Designing a minibinder against dephospho-CoA kinase

The target is dephospho-CoA kinase from Bacillaceae: MTVKIALLGEIRAGKDTVANLIDTHLNTGDTVFMAFADEIHKVIKQYFPEAYLEGKPRRFLQEIGQAFRRLNPDIWINKLFNSERYTTAIEQSQHIIITDVRQPNEAIRLKLEGFTIIKVTADEGIRLARATAKGDDFKVSDFYHETELAIQHCHYDVVIDNSSTVEALEKRVAEVIEEVATNGK

The starting binder is: QNYAAAEAMGMTPEEYFDKQYQFQKMLDDSLKAGKPEEKKQEIVAYLRENGLDYYVTQYYDKL

Computed backbone of the complex, before any changes:
């Protein structure tokens, strides 16, 4: 049975860590990781490959992502779900983890596609410390960007808190994934 | 885009997001009950009454 998981969460809540722990627990070796932002990256790589010379092109992602959404609010959602990678994963019954749910229309489509939406949380102070410790070039305003407001209006099925130890997180992830697999999601 | 849709309907972005959240809850309830077809007309009516016709066109109409 294919497990389809989507991760919702605020900046530096630890979604990548949770995604890796889910993959480890499933232990299949062929779990597919996807992100809505992957489709934006494809456009940037095609038309502005030089944008990557100095690292992740945050401005290009925001500007192109938003510009296309103004023309069709579901454009990046449709690109992901019509992609060969997604279609192949479904045909081959691979587990799928989508890591960057941020908007209500994404959450709506994910429910229609049979995904379990997991909200990953962590204390605000811990999230800020993680951003600073990683040396990320960020501003406090980025921490409270309008994307965070949209996240507050995304429905989710279950919460995983990442404010404690790695061992507690591993145990909680295992519990959640076993429940998802048992309920036939 | 979500902000532009809210403005077109005379709503603040937060009002529009609240209506989208209610849709998500109705959709989730419908799927958990195993009765998506029985609930379809109720959901479509809600969407039309609340400025979310876009979702009717995308997911419920066959044009």
């Amino acid at each position: 049975m294919t497990v389809k998981i989507a991760l919702l969460g605020e900046i530096r809540a630890g979604k990548d860590t949770v995604a890796n722990l889910i993959d480890t627990h499933l232990n299949t070796g062929d779990t597919v990781f996807m992100a809505f932002a992957d489709e934006i990256h494809k456009v940037i790589k095609q038309y502005f490959p030089e944008a990557y010379l100095e690292g992740k092109p945050r401005r290009f992602l925001q500007e192109i992502g938003q510009a296309f959404r103004r023309l069709n609010p579901d454009i990046w959602i449709n690109k992901l779900f019509n992609s060969e990678r997604y279609t192949t994963a479904i045909e081959q019954s691979q587990h799928i983890i989508i890591t960057d749910v941020r908007q209500p229309n994404e959450a709506i489509r994910l429910k229609l596609e049979g995904f379990t939406i997991i909200k990953v949380t962590a204390d605000e102070g811990i999230r800020l410390a993680r951003a600073t410790a990683k040396g990320d070039d960020f501003k406090v305003s980025d921490f409270y960007h309008e994307t965070e407001l949209a996240i507050q209006h995304c429905h989710y099925d279950v919460v995983i808190d990442n404010s404690s130890t790695v061992e507690a997180l591993e145990k909680r992830v295992a519990e959640v994934i076993e429940e998802v697999a048992t309920n036939g999601k | 885009q979500n902000y532009a849709a809210a403005e077109a309907m005379g709503m603040t972005p937060e009002e529009y997001f609240d209506k989208q959240y209610q849709f998500q809850k109705m959709l989730d309830d419908s799927l958990k009950a195993g009765k998506p077809e029985e609930k379809k007309q109720e959901i479509v009516a809600y969407l039309r009454e609340n400025g979310l016709d876009y979702y009717v066109t995308q997911y419920y109409d066959k044009l």

All structures and binding outcomes here are computed, and none has been measured.

If the F17P, L31Q mutant were made, would it be expected to lose grip on the target?

Prediction: Yes, its grip would loosen greatly, so the starting design remains the parent, the best design so far. In binder helix 2, Phe17 rests against target Pro104, Leu149, Ala150 and His153, whereas proline reaches only His153 and may also distort the helix. Binder Gln31 adds a hydrogen bond to target Lys111, apparently too little to compensate.

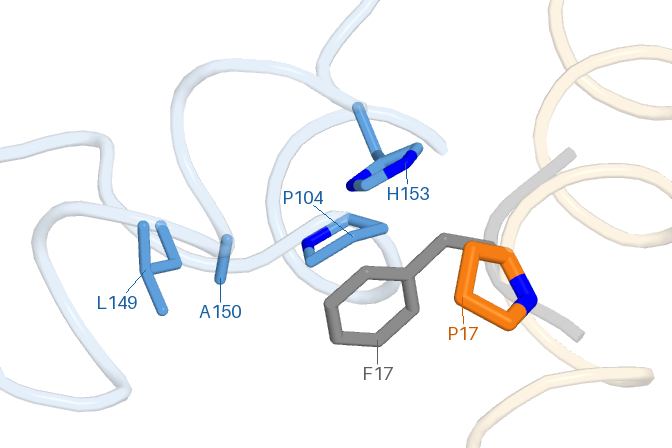
F17P, with the old side chain in gray, the new one in orange, and target Pro104, Leu149, Ala150 and His153 in blue. In every panel, a dashed line is a polar contact in that particular model; some don't hold up in repeat predictions, and the text doesn't count them.

Consider F17I with L27P. Does the pair raise, lower or preserve predicted binding?

Prediction: It lowers it sharply, and the parent stays. The mutant cannot be placed reliably on the target, so its contacts are unknown. Plausibly, it suffers from losing both the aromatic ring and Leu27, which lay against target Lys111 and Leu112, and from a proline within helix 2.

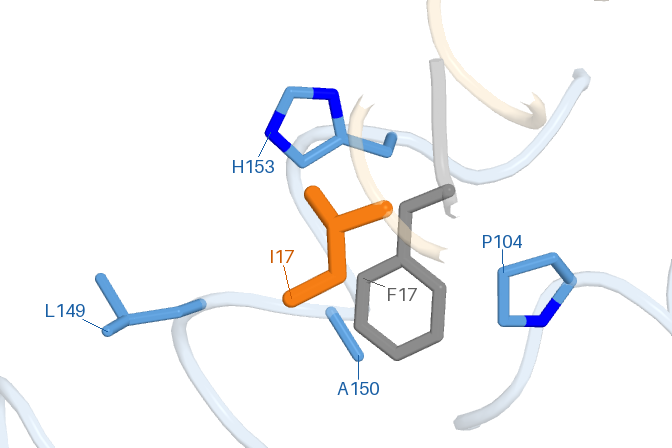
F17I beside target Pro104, Leu149, Ala150 and His153.

Is D18R with Q22E bad news for binding?

Prediction: No, modelled binding rises, and this mutant becomes the parent. Binder Arg18 leans on target His153, where Asp18 made a hydrogen bond, and binder Gln20 gains contact with target Ile108. Position 22 has no lasting contact before or after. Arginine suits a helix better than aspartate, which may help, though neither change is tested alone.

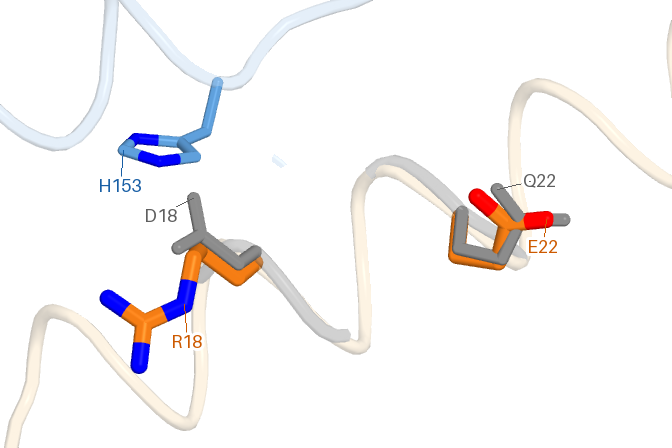
D18R and Q22E with target His153.

Where does the A5G, T12D mutant land relative to the parent?

Prediction: Above it, so both changes carry forward. Binder Ala5 sat against target Pro73, while glycine only grazes Pro73 and Arg69. Nearby, binder Asn2 gains a hydrogen bond to target Gln66, and binder Ala4 meets target Gln66 and Arg69. Helix 1 may settle closer, although Asp12, in a loop off the interface, could also contribute.

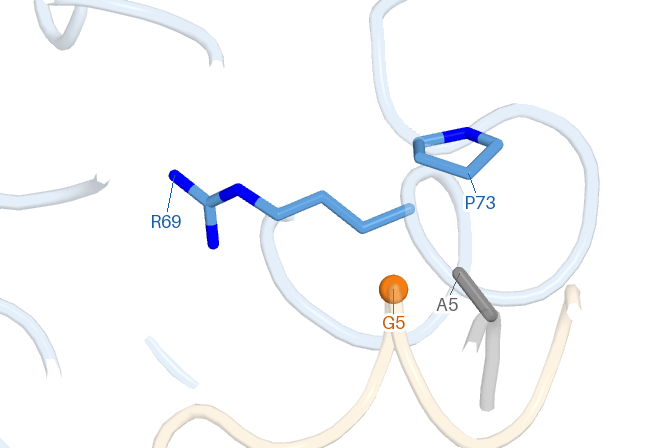
A5G near target Arg69 and Pro73.

Is the N2D, Q20L mutant expected to bind more tightly or more loosely than the parent?

Prediction: Neither; it binds about as well, and the parent is kept. Binder position 2 trades hydrogen bonds to target Gln66 and Gln103 for a salt bridge with Arg69. Binder Leu20 keeps target Pro104 and Ile108 and adds Asn105. Binder helix 4 both gains and loses contacts, so the effects may cancel.

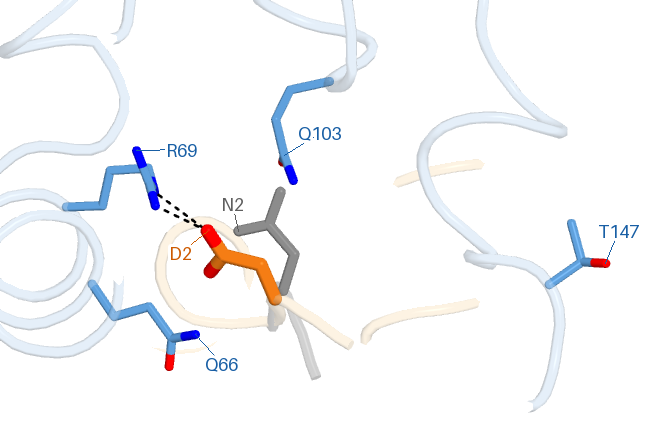
N2D among target Gln66, Arg69, Gln103 and Thr147.

True or false: the N2D, M9F mutant is predicted to bind less tightly than the parent.

Prediction: True, and it is set aside. Binder Asp2 again pairs with target Arg69, and Phe9 reaches target Pro73, where Met9 had no stable contact. However, binder Ala4 leaves target Arg70, and binder Gln20 and Tyr55 leave target Ile108. The bulky ring may shift the binder at the expense of existing contacts.

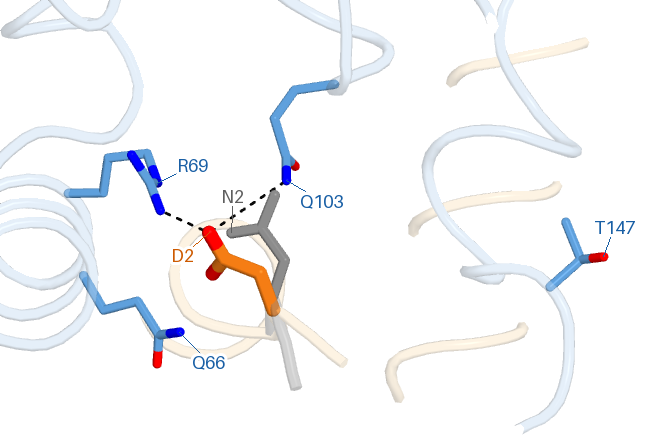
N2D with target Gln66, Arg69, Gln103 and Thr147.

Would a mutant carrying Q1Y and N2Q lose grip on the target?

Prediction: Yes, its modelled grip loosens, and the parent stands. In the binder's opening loop, Tyr1 lies against target Gln62 and Gln66 but gives up Glu146. Binder Gln2 touches target Ala150 and lacks asparagine's hydrogen bonds to Gln66 and Gln103. Losing these polar links may explain the decline.

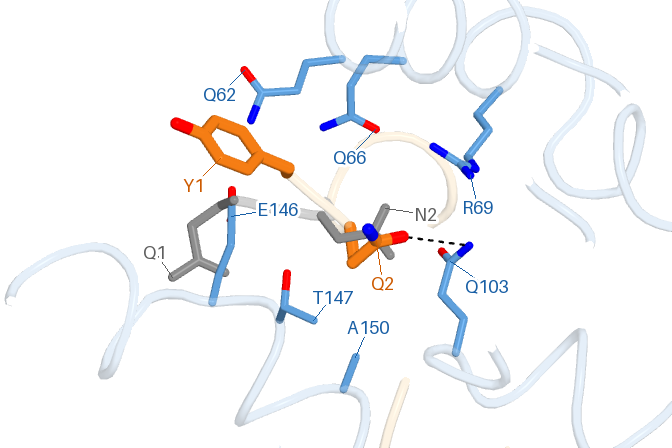
Q1Y and N2Q near target Gln62, Gln66, Gln103, Glu146 and Ala150.

Consider E7R, Q24F and L31R together. Do they raise, lower or preserve binding?

Prediction: They lower computed binding greatly and are dropped. No dependable bound structure emerges, so only the old contacts offer clues. Binder Glu7 paired with target Arg70 and Leu31 touched target Lys111, so both new arginines could face positive charges. Phenylalanine also cannot replace the hydrogen bonds from binder Gln24 to the target backbone at His153 and His155.

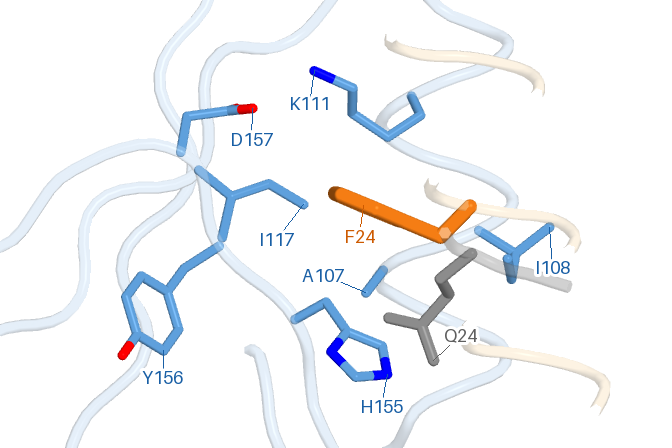
Q24F among target Ala107, Ile108, Lys111 and His155.

Does K25L with L27F spell trouble for binding?

Prediction: Yes, modelled binding suffers, and the parent remains. Binder Leu25 settles on target His155, which lysine only brushed, and Phe27 touches target Lys111 as well as Leu112. Yet Lys111 loses its salt bridge with binder Asp28 and its contact with binder Leu31, suggesting that the larger ring displaces its neighbors.

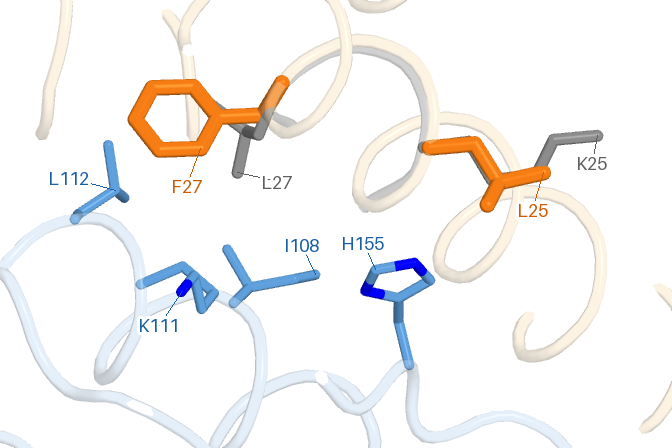
K25L and L27F beside target Ile108, Lys111, Leu112 and His155.

Where does the E7N, R18H mutant stand against the parent?

Prediction: Far below it, so neither change is kept. Neutral Asn7 loses the salt bridge to target Arg70, and His18 loses arginine's faint touch on target His153. Binder Asn2 and Ala4 also let go of target Gln66. The charge on Glu7 may therefore hold helix 1 in place.

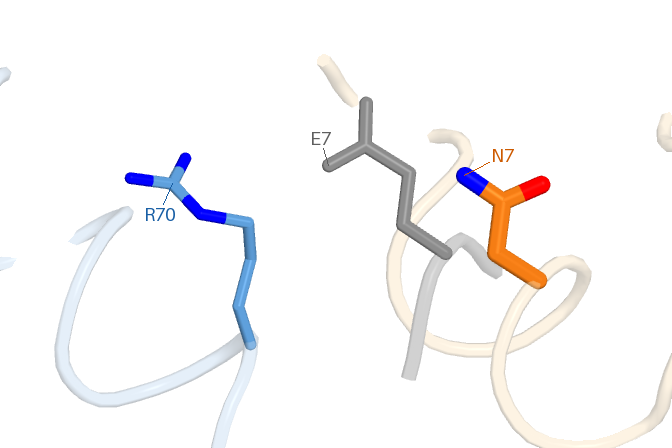
E7N with target Arg70.

Would the Y3H, F17K mutant be expected to bind more tightly or more loosely than the parent?

Prediction: Much more loosely, and it is discarded. Its position on the target is uncertain. Binder Tyr3 only skimmed target Gln66 and Leu149, so the likelier cause is replacing Phe17 with a charged side chain at a largely nonpolar patch.

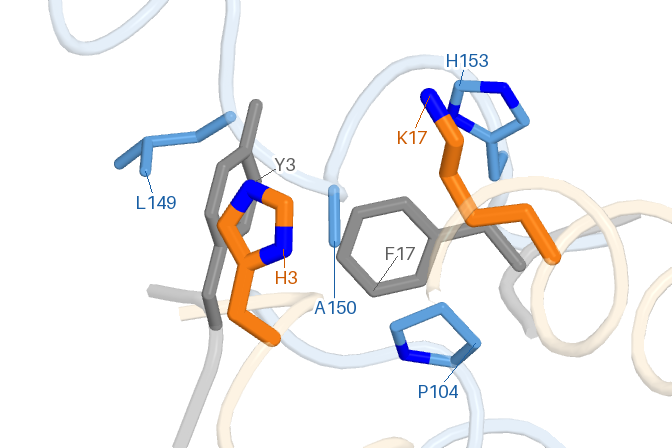
F17K and Y3H with target Pro104, Leu149, Ala150 and His153.

True or false: combining N2D, Q20L and S30Y weakens predicted binding.

Prediction: False; it strengthens it, giving a new parent. As before, binder Asp2 pairs with target Arg69, and Leu20 spans target Pro104, Asn105 and Ile108. Those two changes were neutral together on the same parent, which points to S30Y as the difference in this setting. Neither serine nor tyrosine there touches the target consistently, so the contacts do not explain the gain.

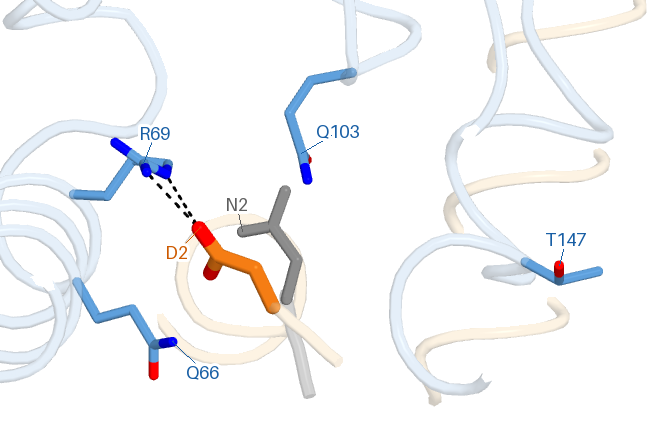
N2D beside target Gln66, Arg69, Gln103 and Thr147.

If Q1M and R18S were introduced, would the binder lose grip?

Prediction: No, its computed grip stays about the same, and the parent is retained. Binder position 1 moves from target Glu148 and Leu149 to His145 and Glu146. Ser18 hydrogen-bonds to target His153, which arginine hardly reached. These look like even exchanges.

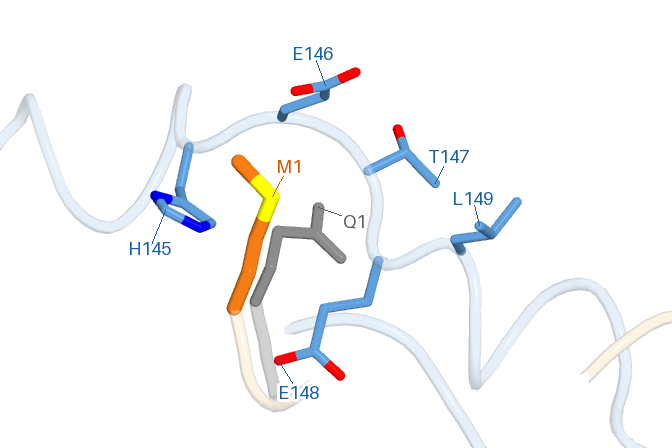
Q1M along target His145 through Leu149.

Consider A8E, F17V and L31D. Is binding raised, lowered or preserved?

Prediction: Modelled binding is lowered, and the parent stays. Binder Val17 keeps only target His153 from phenylalanine's patch. Glu8 loses alanine's contacts with target Arg70 and Pro73, and Asp31 loses leucine's with target Lys111. Each change removes packing, which a restored salt bridge from binder Asp28 to Lys111 seemingly cannot offset.

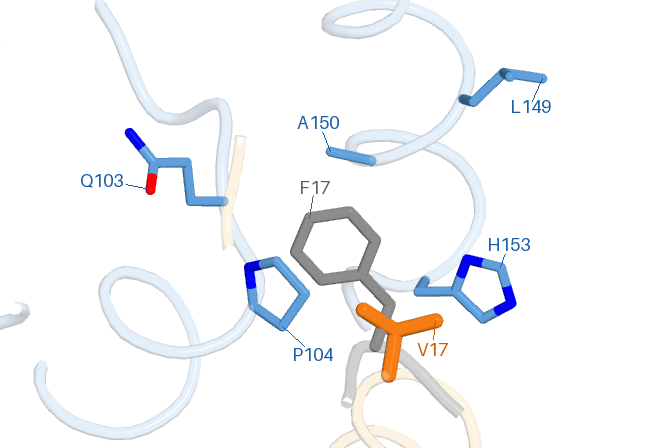
F17V near target Gln103, Pro104, Leu149, Ala150 and His153.

Are M9L, R18G and L63I bad news for binding?

Prediction: No, they are expected to be about neutral, and the parent is unchanged. Binder Leu9 rests on target Pro73 as methionine did. Positions 18 and 63 remain in only glancing contact with target His153 and Leu112, respectively, so there was probably little to lose.

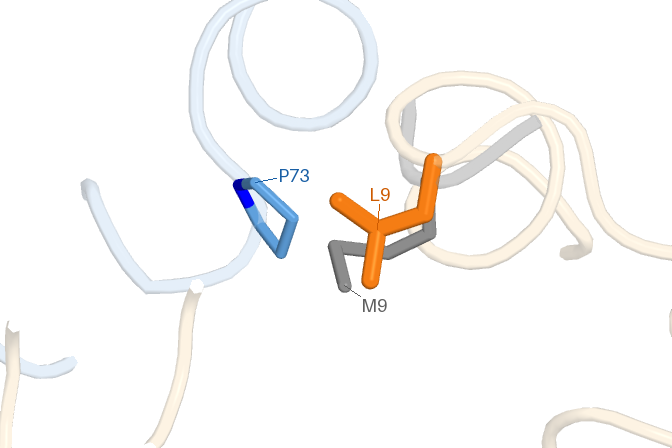
M9L beside target Pro73.

Where does the Y3F, F17R, Q24H mutant land relative to the parent?

Prediction: Far below it, and it is not kept. Binder Arg17 retains target Pro104 and His153 but loses Leu149 and Ala150. His24 still meets target Ile108 and His155, but without glutamine's hydrogen bonds to the target backbone. Phe3 loses only a marginal contact with target Leu149, so the two helix 2 changes are the likelier causes.

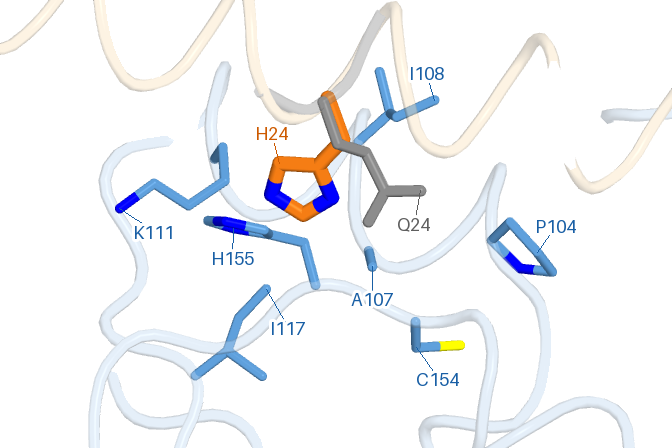
Q24H among target Pro104, Ala107, Ile108, Lys111, Cys154 and His155.

The best design overall carries N2D, A5G, T12D, D18R, Q20L, Q22E and S30Y. It is predicted to bind far better than the start, with a confidently modelled interface.

Its sequence is: QDYAGAEAMGMDPEEYFRKLYEFQKMLDDYLKAGKPEEKKQEIVAYLRENGLDYYVTQYYDKL

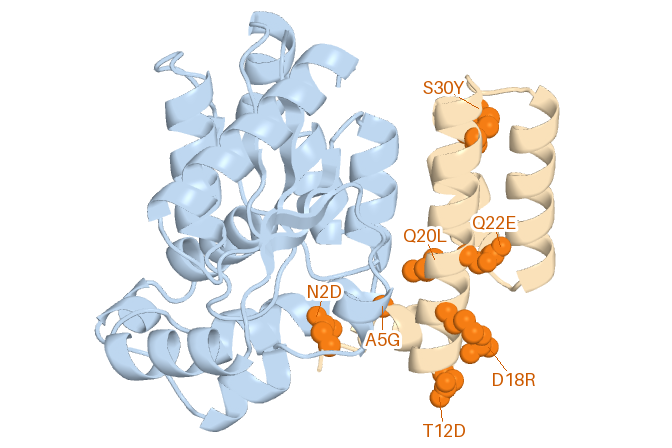
The final complex, with the target pale blue, the binder pale orange and side chains that differ from the start as orange spheres.

The predictions favor a binder anchored by helix 2, with aromatic Phe17 covering target Pro104, Leu149, Ala150 and His153, and Gln24 hydrogen-bonding to the target backbone. Every mutant replacing either fares worse, although each carries other changes too. Binder Tyr21 lies along target His153 to His155, while nonpolar Leu20, Phe23, Leu27 and Leu31 cover the target helix around Ile108, Lys111 and Leu112.

On the flanks, the favored design offers acidic Asp2 and Glu7 to target Arg69 and Arg70, keeps binder positions 4, 5 and 8 small, and brings helix 4 tyrosines to target Asp74. Tyr30 appears helpful for reasons the contacts do not reveal, and binder position 18 tolerates serine or glycine. The predictions argue against proline in helix 2, small or charged residues at position 17, aromatic rings at 24 or 27, and removing the negative charge at 7.